# Side-chain substitutions in a minibinder for a winged helix-turn-helix regulator

The target is a winged helix-turn-helix transcriptional regulator from Actinomycetes, or possibly one domain of it, and the starting design is a helical minibinder of 94 residues.

Target: MCASRGVLQHVTGRWSALIVVALLENNAPMRFAAIRRRVDGISDRMLSQTLGQIEREGIVVRTVHSTIPPHVEYGLTALGQKIAEPLTALIGIIESELPHVLAAQKAFDDADERRS

Starting design: DDDDDDLVDFVVDLGISAALMASEAIEKAGKNGDAAAKKRLIKAFEKFSKPMSKIIEDIIKKYGDKKKAEKLVKKVTKFLKDQTKKVKDFLKKQ

Predicted structure:
Amino acid sequence: MCASRGVLQHVTGRWSALIVVALLENNAPMRFAAIRRRVDGISDRMLSQTLGQIEREGIVVRTVHSTIPPHVEYGLTALGQKIAEPLTALIGIIESELPHVLAAQKAFDDADERRS
Amino acid sequence: DDDDDDLVDFVVDLGISAALMASEAIEKAGKNGDAAAKKRLIKAFEKFSKPMSKIIEDIIKKYGDKKKAEKLVKKVTKFLKDQTKKVKDFLKKQ
Repeated sequence: MCASRGVLQHVTGRWSALIVVALLENNAPMRFAAIRRRVDGISDRMLSQTLGQIEREGIVVRTVHSTIPPHVEYGLTALGQKIAEPLTALIGIIESELPHVLAAQKAFDDADERRS
Repeated sequence: DDDDDDLVDFVVDLGISAALMASEAIEKAGKNGDAAAKKRLIKAFEKFSKPMSKIIEDIIKKYGDKKKAEKLVKKVTKFLKDQTKKVKDFLKKQ
């Protein structure tokens, strides 16, 4: 059951948009740590949760290359690429014009997440 | 079934989330007095709305109930149109 109708959905939606933008801009599959570094301010918990959601929706594919040693990457599906294109165009301009806007949102969301 | 509805809801939420991020950025540019940044952000948002609505419509047609899908497309299109108009009206007061 999806709790996507509440305030927490808007937080996850923002992280999901930023994650798919990072994947499109990288133009190749990425490891978890690489995504975390690319999406400024996301916590490990939020990244794991959000990747799980967008994988479930068929927007991202998780590929296990090996389990020992672990080598897992995330990439956009064809659907994910289609969705990410307009998001990347818009968010790219937001990031170039007002670099602190997204960071301020992340700081607020992290504080709210800790109280939950 | 429910997964198809979840995909539609998720992509609509992505569109709404992006619109809110753009609205915030435009408001901040206005408060900072950066009219050029504000204009570029408004233009970027206008360019975003149509392709995003098209993608949502295509997803709904491919994966969703046609009647429910048409209602959702109309709601999302109206929301994006209203956000675009709100931004344009704010600009005309400058």

The binder lays two helices against a largely helical surface. On helix 1, F10 sits against target S16, I54, E57 and I59, while L14 and M21 meet the stretch around target R14. On helix 2, F48, I55 and I59 follow a nonpolar strip running from target L79 to L90. Binder E24 and R40 form salt bridges with target R14 and E97, respectively.

Every structure and outcome here is a model's prediction, untested by experiment. Each step is compared with the parent sequence, meaning the best design up to that point.

## Step 1: L20→T and I55→V

With L20→T and I55→V, predicted affinity is higher, and the pair enters the parent sequence. On helix 1, L20 only grazes target H10 and R14, and threonine grazes just R14. On helix 2, the smaller valine keeps target I83 and P86 and adds K82. Binder L14 and M52 also gain nonpolar contacts. The helices may settle more snugly, though neither substitution can be credited alone.

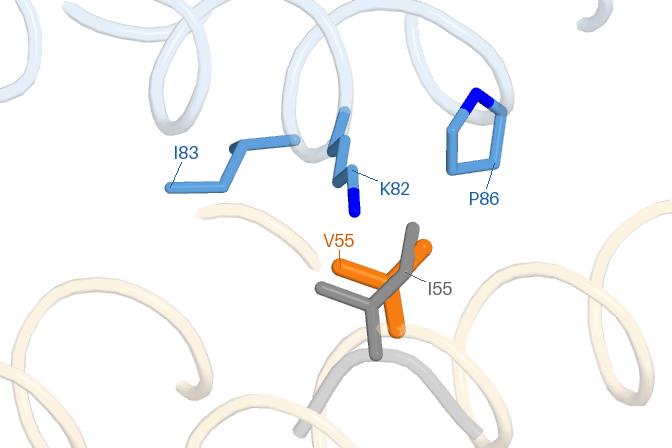
I55→V beside target K82, I83 and P86, with the old side chain gray, the new one orange and target residues blue. Dashes in these pictures mark polar contacts in a single prediction; the discussion ignores those that don't recur across predictions.

## Step 2: V11→I and A22→G

V11→I with A22→G leaves predicted affinity about level, so the parent sequence stays. Isoleucine meets target I83 just as valine does. Glycine gives up alanine's packing against target L90, but binder A44 picks up that residue, perhaps compensating.

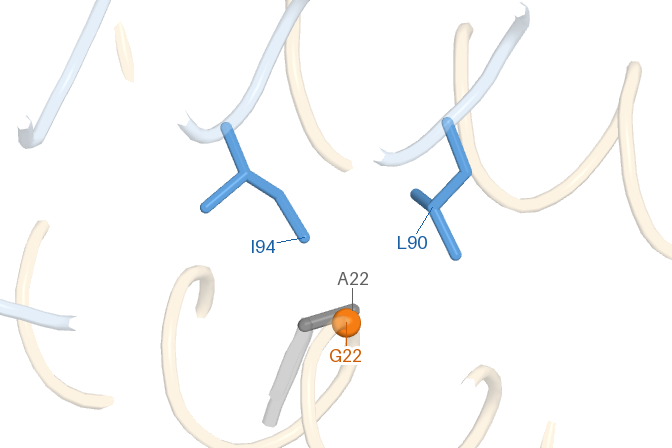
A22→G near target L90 and I94.

## Step 3: M21→I

M21→I makes the design less likely to bind, by the model, and is dropped. Methionine reaches from helix 1 to target R14, L18 and I91, whereas isoleucine loses I91. Both are hydrophobic, so the likely difference is shape: a long, flexible chain fits where a shorter, branched one falls short.

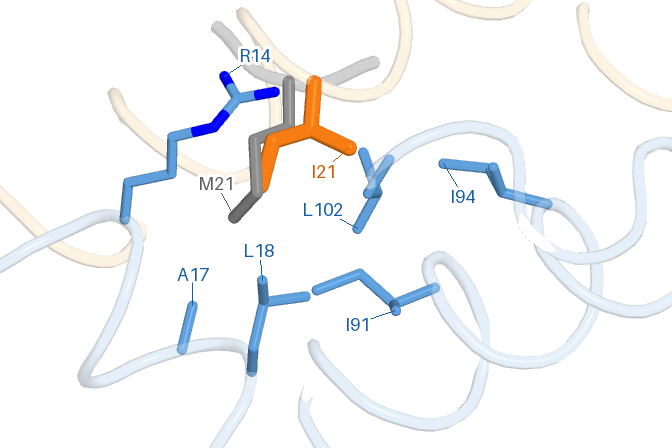
M21→I among target R14, A17, L18 and I91.

## Step 4: L14→Y

L14→Y gives higher predicted affinity and is carried forward. Leucine lies against target G13, S16, A17 and L87. Tyrosine keeps A17, extends to V20 and I83, and hydrogen bonds to the backbone of I83. This site appears to suit a long ring that covers nonpolar surface and finds a partner for its hydroxyl.

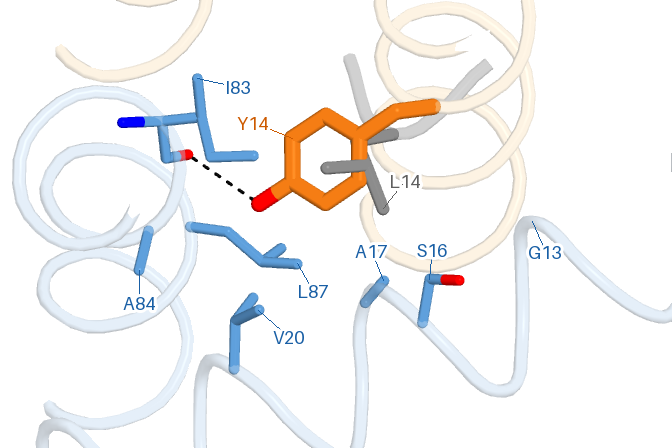
L14→Y with target A17, V20, I83 and neighboring residues.

## Step 5: S17→A

After S17→A, predicted affinity is much the same, and serine stays. Alanine preserves the packing against target G13 and R14 but cannot make serine's hydrogen bond to the backbone of target H10. That bond seems to contribute little.

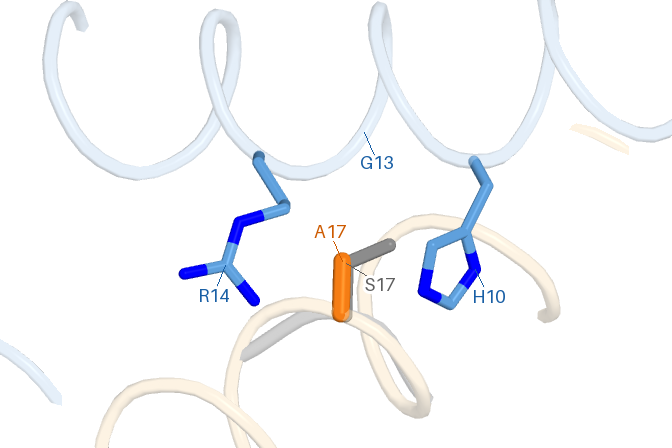
S17→A beside target H10, G13 and R14.

## Step 6: D58→E

D58→E makes no real difference to predicted affinity and is not adopted here. This helix 2 position has no lasting contact with the target in either form, and the substitution conserves its charge.

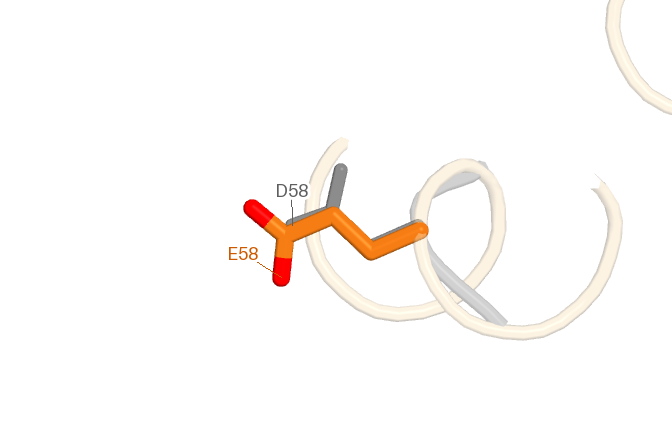
D58→E, with no target residue near enough to draw.

## Step 7: T20→E

With T20→E, the design is far less likely to bind, by the model, and threonine is retained. T20 only brushes target H10 and R14, neighbors that might be expected to welcome an acid. Yet the variant has no reliable placement on the target, and the contacts do not explain why.

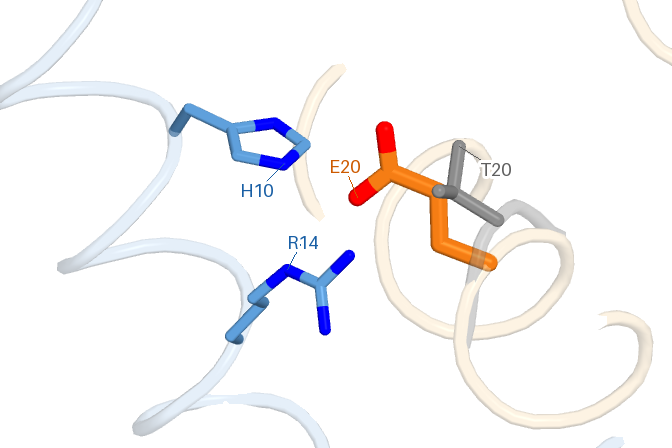
T20→E overlaid on the parent's pose, near target H10 and R14.

## Step 8: L7→F and M21→I

Predicted affinity is much lower for L7→F with M21→I, and both are discarded. Near the start of helix 1, phenylalanine touches target E57 and L79 but loses the backbone hydrogen bond that L7 makes to E57. I21 lacks methionine's contact with target A17. M21→I is already unfavorable alone in step 3, so the ring may be adding to that cost.

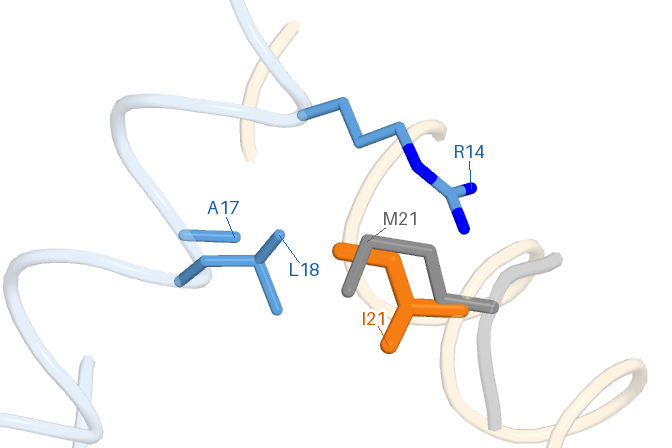
M21→I beside target R14, A17 and L18.

## Step 9: D58→E and V73→I

Combining D58→E and V73→I leaves predicted affinity essentially unchanged, and the parent sequence stands. Neither position, on helices 2 and 3 respectively, engages the target steadily before or after, which probably explains the indifference.

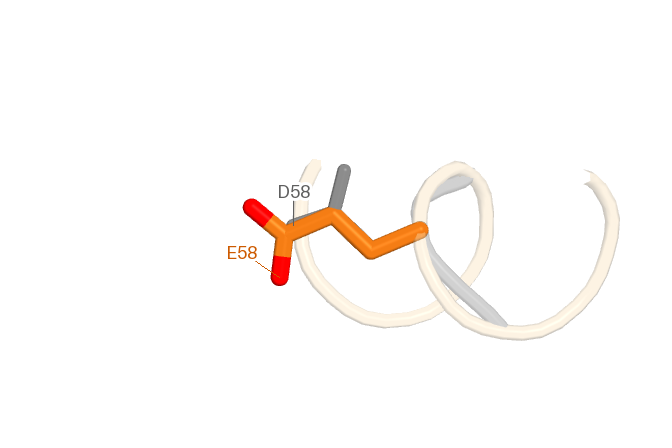
D58→E, with the target too distant to appear.

## Step 10: F10→W, Y14→K and S17→G

Together, F10→W, Y14→K and S17→G leave predicted affinity far lower and are rejected. The model cannot place this variant with confidence. Tryptophan may crowd the F10 site by target I54 and I59, lysine brings charge to the nonpolar surface under Y14, and glycine can loosen a helix. Any of these could be responsible.

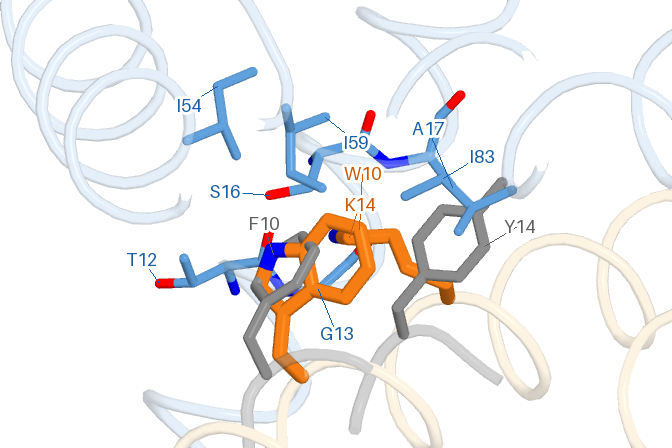
F10→W and Y14→K superimposed on the parent's pose, among target S16, A17, I54, I59 and I83.

## Step 11: A22→V and A29→V

By the model, A22→V with A29→V is about as likely to bind as the parent sequence, which is kept. V22 turns light contact into packing against target L90 and I94, and V29 adds target E97 to L98. Meanwhile, binder M21 trades target R14 and A17 for L87, possibly offsetting the gains.

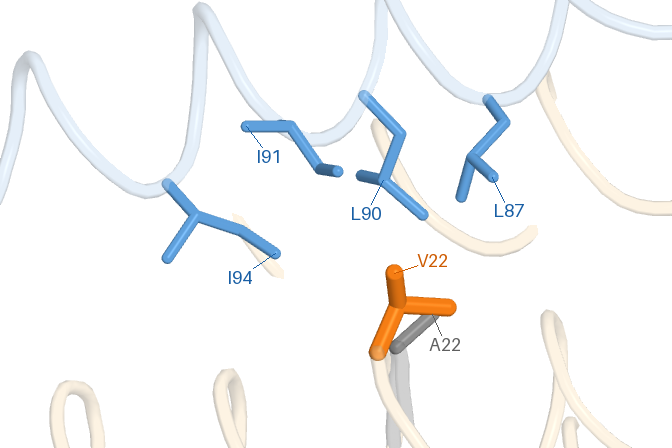
A22→V facing target L87, L90, I91 and I94.

## Step 12: A29→D and F45→L

A29→D and F45→L yield much lower predicted affinity, and neither is kept. No dependable pose emerges. In the parent sequence, A29 rests on target L98 and F45 just reaches target L90. Aspartate would put charge against a leucine, while losing the ring could disturb the binder's own packing.

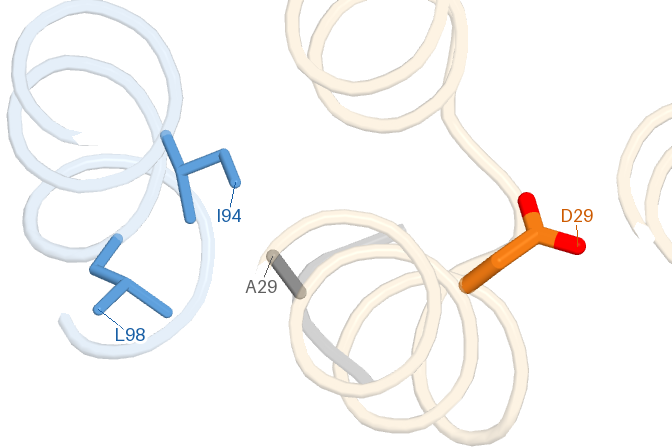
A29→D overlaid on the parent's pose, beside target I94 and L98.

## Step 13: M21→Q, R40→L and F45→V

The design carrying M21→Q, R40→L and F45→V is far less likely to bind, by the model, and is set aside. Its position on the target is uncertain. Glutamine would bring a polar amide to target A17 and L18, leucine cannot form R40's salt bridge with target E97, and valine is much smaller than F45. Their separate costs are unknown.

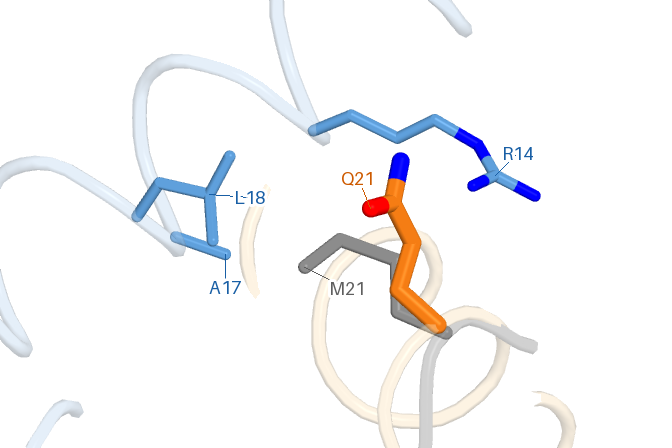
M21→Q placed on the parent's pose, by target R14, A17 and L18.

## Step 14: L7→Y, D13→E and R40→Q

For L7→Y, D13→E and R40→Q, predicted affinity is much lower, so the parent sequence remains. Y7 loses the backbone hydrogen bond to target E57, as F7 does in step 8. E13 leaves target Q9 and only skims H10, while Q40 loses the salt bridge to target E97. The binder shifts, plausibly because both ends of the interface loosen.

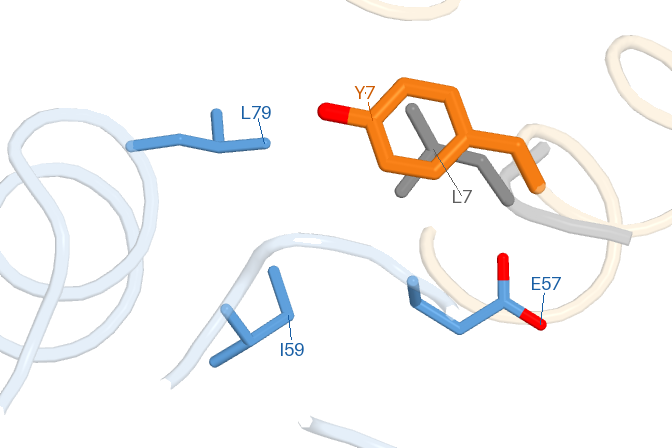
L7→Y next to target E57, I59 and L79.

## Step 15: F48→I and P51→I

F48→I with P51→I leads to far lower predicted affinity and goes no further. On helix 2, F48 spans target P86, L87 and L90, and P51 also rests on P86. The variant has no trustworthy pose. Both replacements are hydrophobic, which suggests that shape matters along this strip.

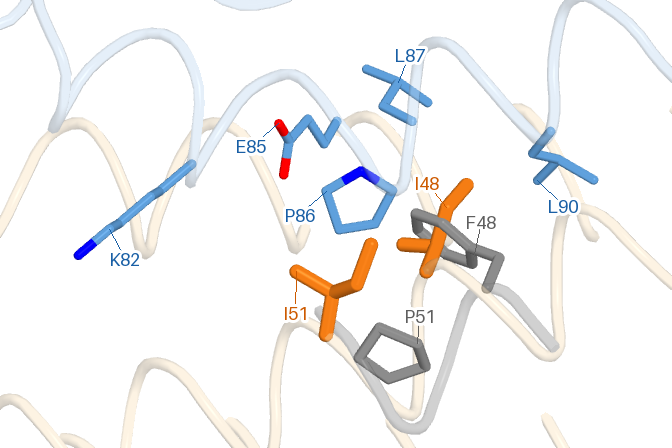
F48→I and P51→I overlaid on the parent's pose, around target P86, L87 and L90.

## Step 16: I26→V, P51→E and D58→E

Predicted affinity is higher with I26→V, P51→E and D58→E, and all three join the parent sequence. V26 retains target L90 and I94, E51 retains target P86, and E58 stays clear of the target. Elsewhere, binder D6 gains a salt bridge with target R56, and F45 settles against target L90.

Since D58→E is neutral alone, the other two are the likelier sources. Replacing proline may regularize helix 2, but this is not tested separately.

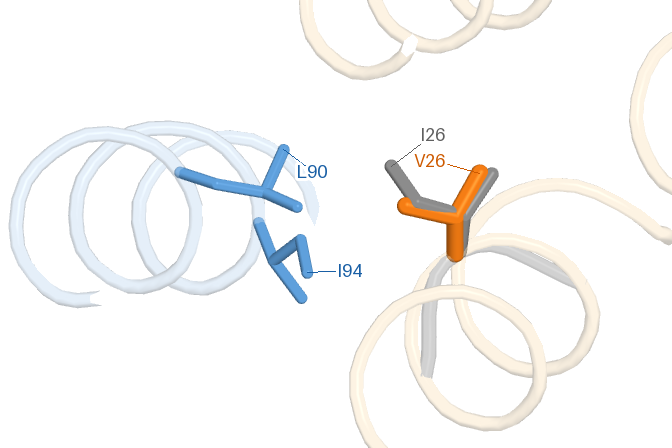
I26→V against target L90 and I94.

## Step 17: L7→F and F48→Q

With L7→F and F48→Q, the design is much less likely to bind, by the model, and the pair is dropped. F7 again lacks the hydrogen bond to target E57. Q48 keeps target P86 and L90 but exchanges L87 for A89, and the binder moves. A polar amide is probably a poor replacement for a ring on this hydrophobic patch, though F7 may share the cost.

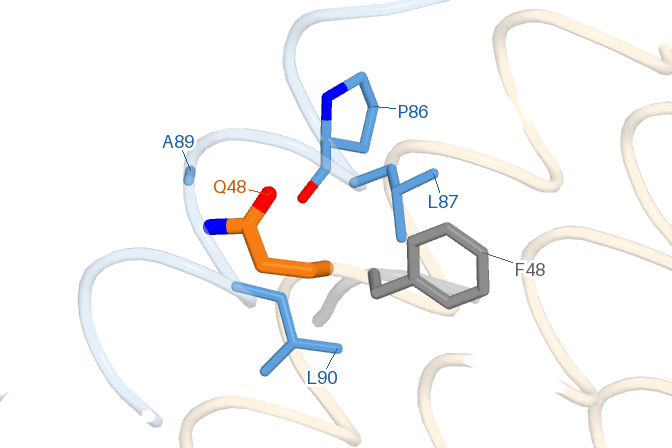
F48→Q beside target P86, L87, A89 and L90.

## Step 18: D13→L, A25→I and M52→K

D13→L, A25→I and M52→K give far lower predicted affinity and are not retained. The model finds no convincing arrangement. Leucine cannot make the hydrogen bond that D13 now forms with the backbone of target G13. Isoleucine adds bulk near target I94, and lysine puts charge where M52 meets target P86. Each is a possible cause.

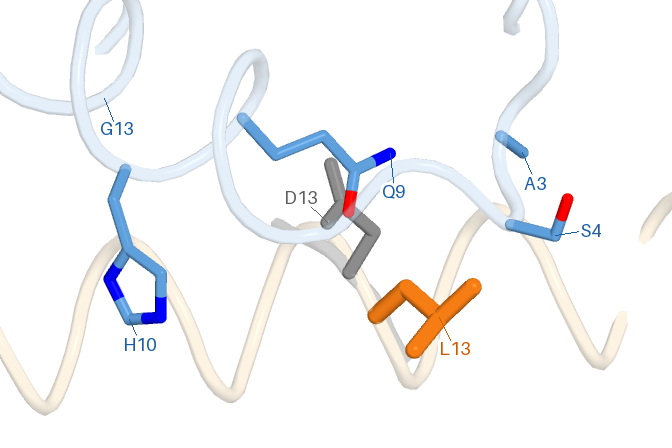
D13→L near target Q9, H10 and G13.

## Step 19: M52→A

M52→A alone makes predicted affinity much lower, so methionine stays. M52 rests against target P86, whereas alanine only grazes target L90. The binder shifts, and its M21, on the other helix, loses target A17. The long side chain therefore seems to help seat the whole binder.

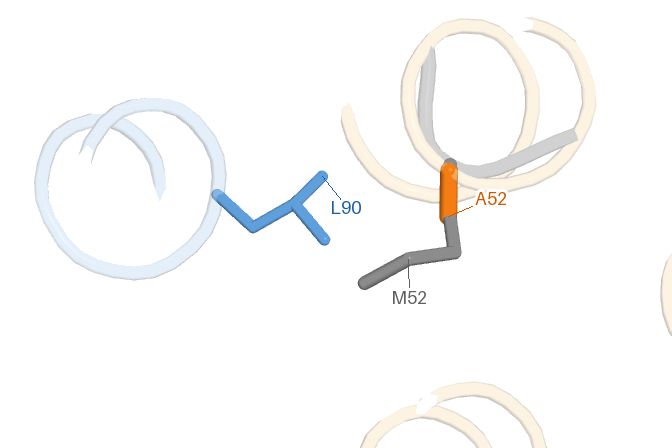
M52→A near target L90, with the parent superimposed on the new pose.

## The final design

The best design is the one from step 16, carrying L14→Y, L20→T, I26→V, P51→E, I55→V and D58→E. Its predicted affinity is much higher than that of the starting design, and the model is confident in its interface.

Final sequence: DDDDDDLVDFVVDYGISAATMASEAVEKAGKNGDAAAKKRLIKAFEKFSKEMSKVIEEIIKKYGDKKKAEKLVKKVTKFLKDQTKKVKDFLKKQ

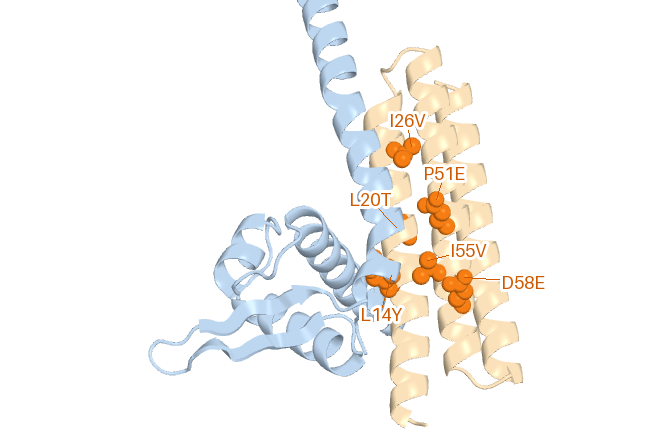
The final complex, with the target pale blue, the binder pale orange and side chains that differ from the start as orange spheres.

## What this target wants from a binder

The predictions favor two helices with well-fitted, mostly nonpolar side chains. Single substitutions give the clearest evidence: tyrosine at binder position 14, reaching the backbone of target I83, and long, flexible methionines at 21 and 52, against target L18 and P86 respectively.

Combined substitutions suggest, less firmly, keeping L7, F10 and F48, along with F45 near target L90 and R40 opposite target E97. The gains at binder positions 20 and 55, and at 26 and 51, come only in groups. Positions 11, 17, 22, 58 and 73 tolerate the modest changes tried in the neutral steps.

The predictions disfavor isoleucine at binder position 21, alanine at 52 and glutamate at 20. They also hint against rings at 7 and charge at 14, 29 or 52, where the binder meets nonpolar target surface.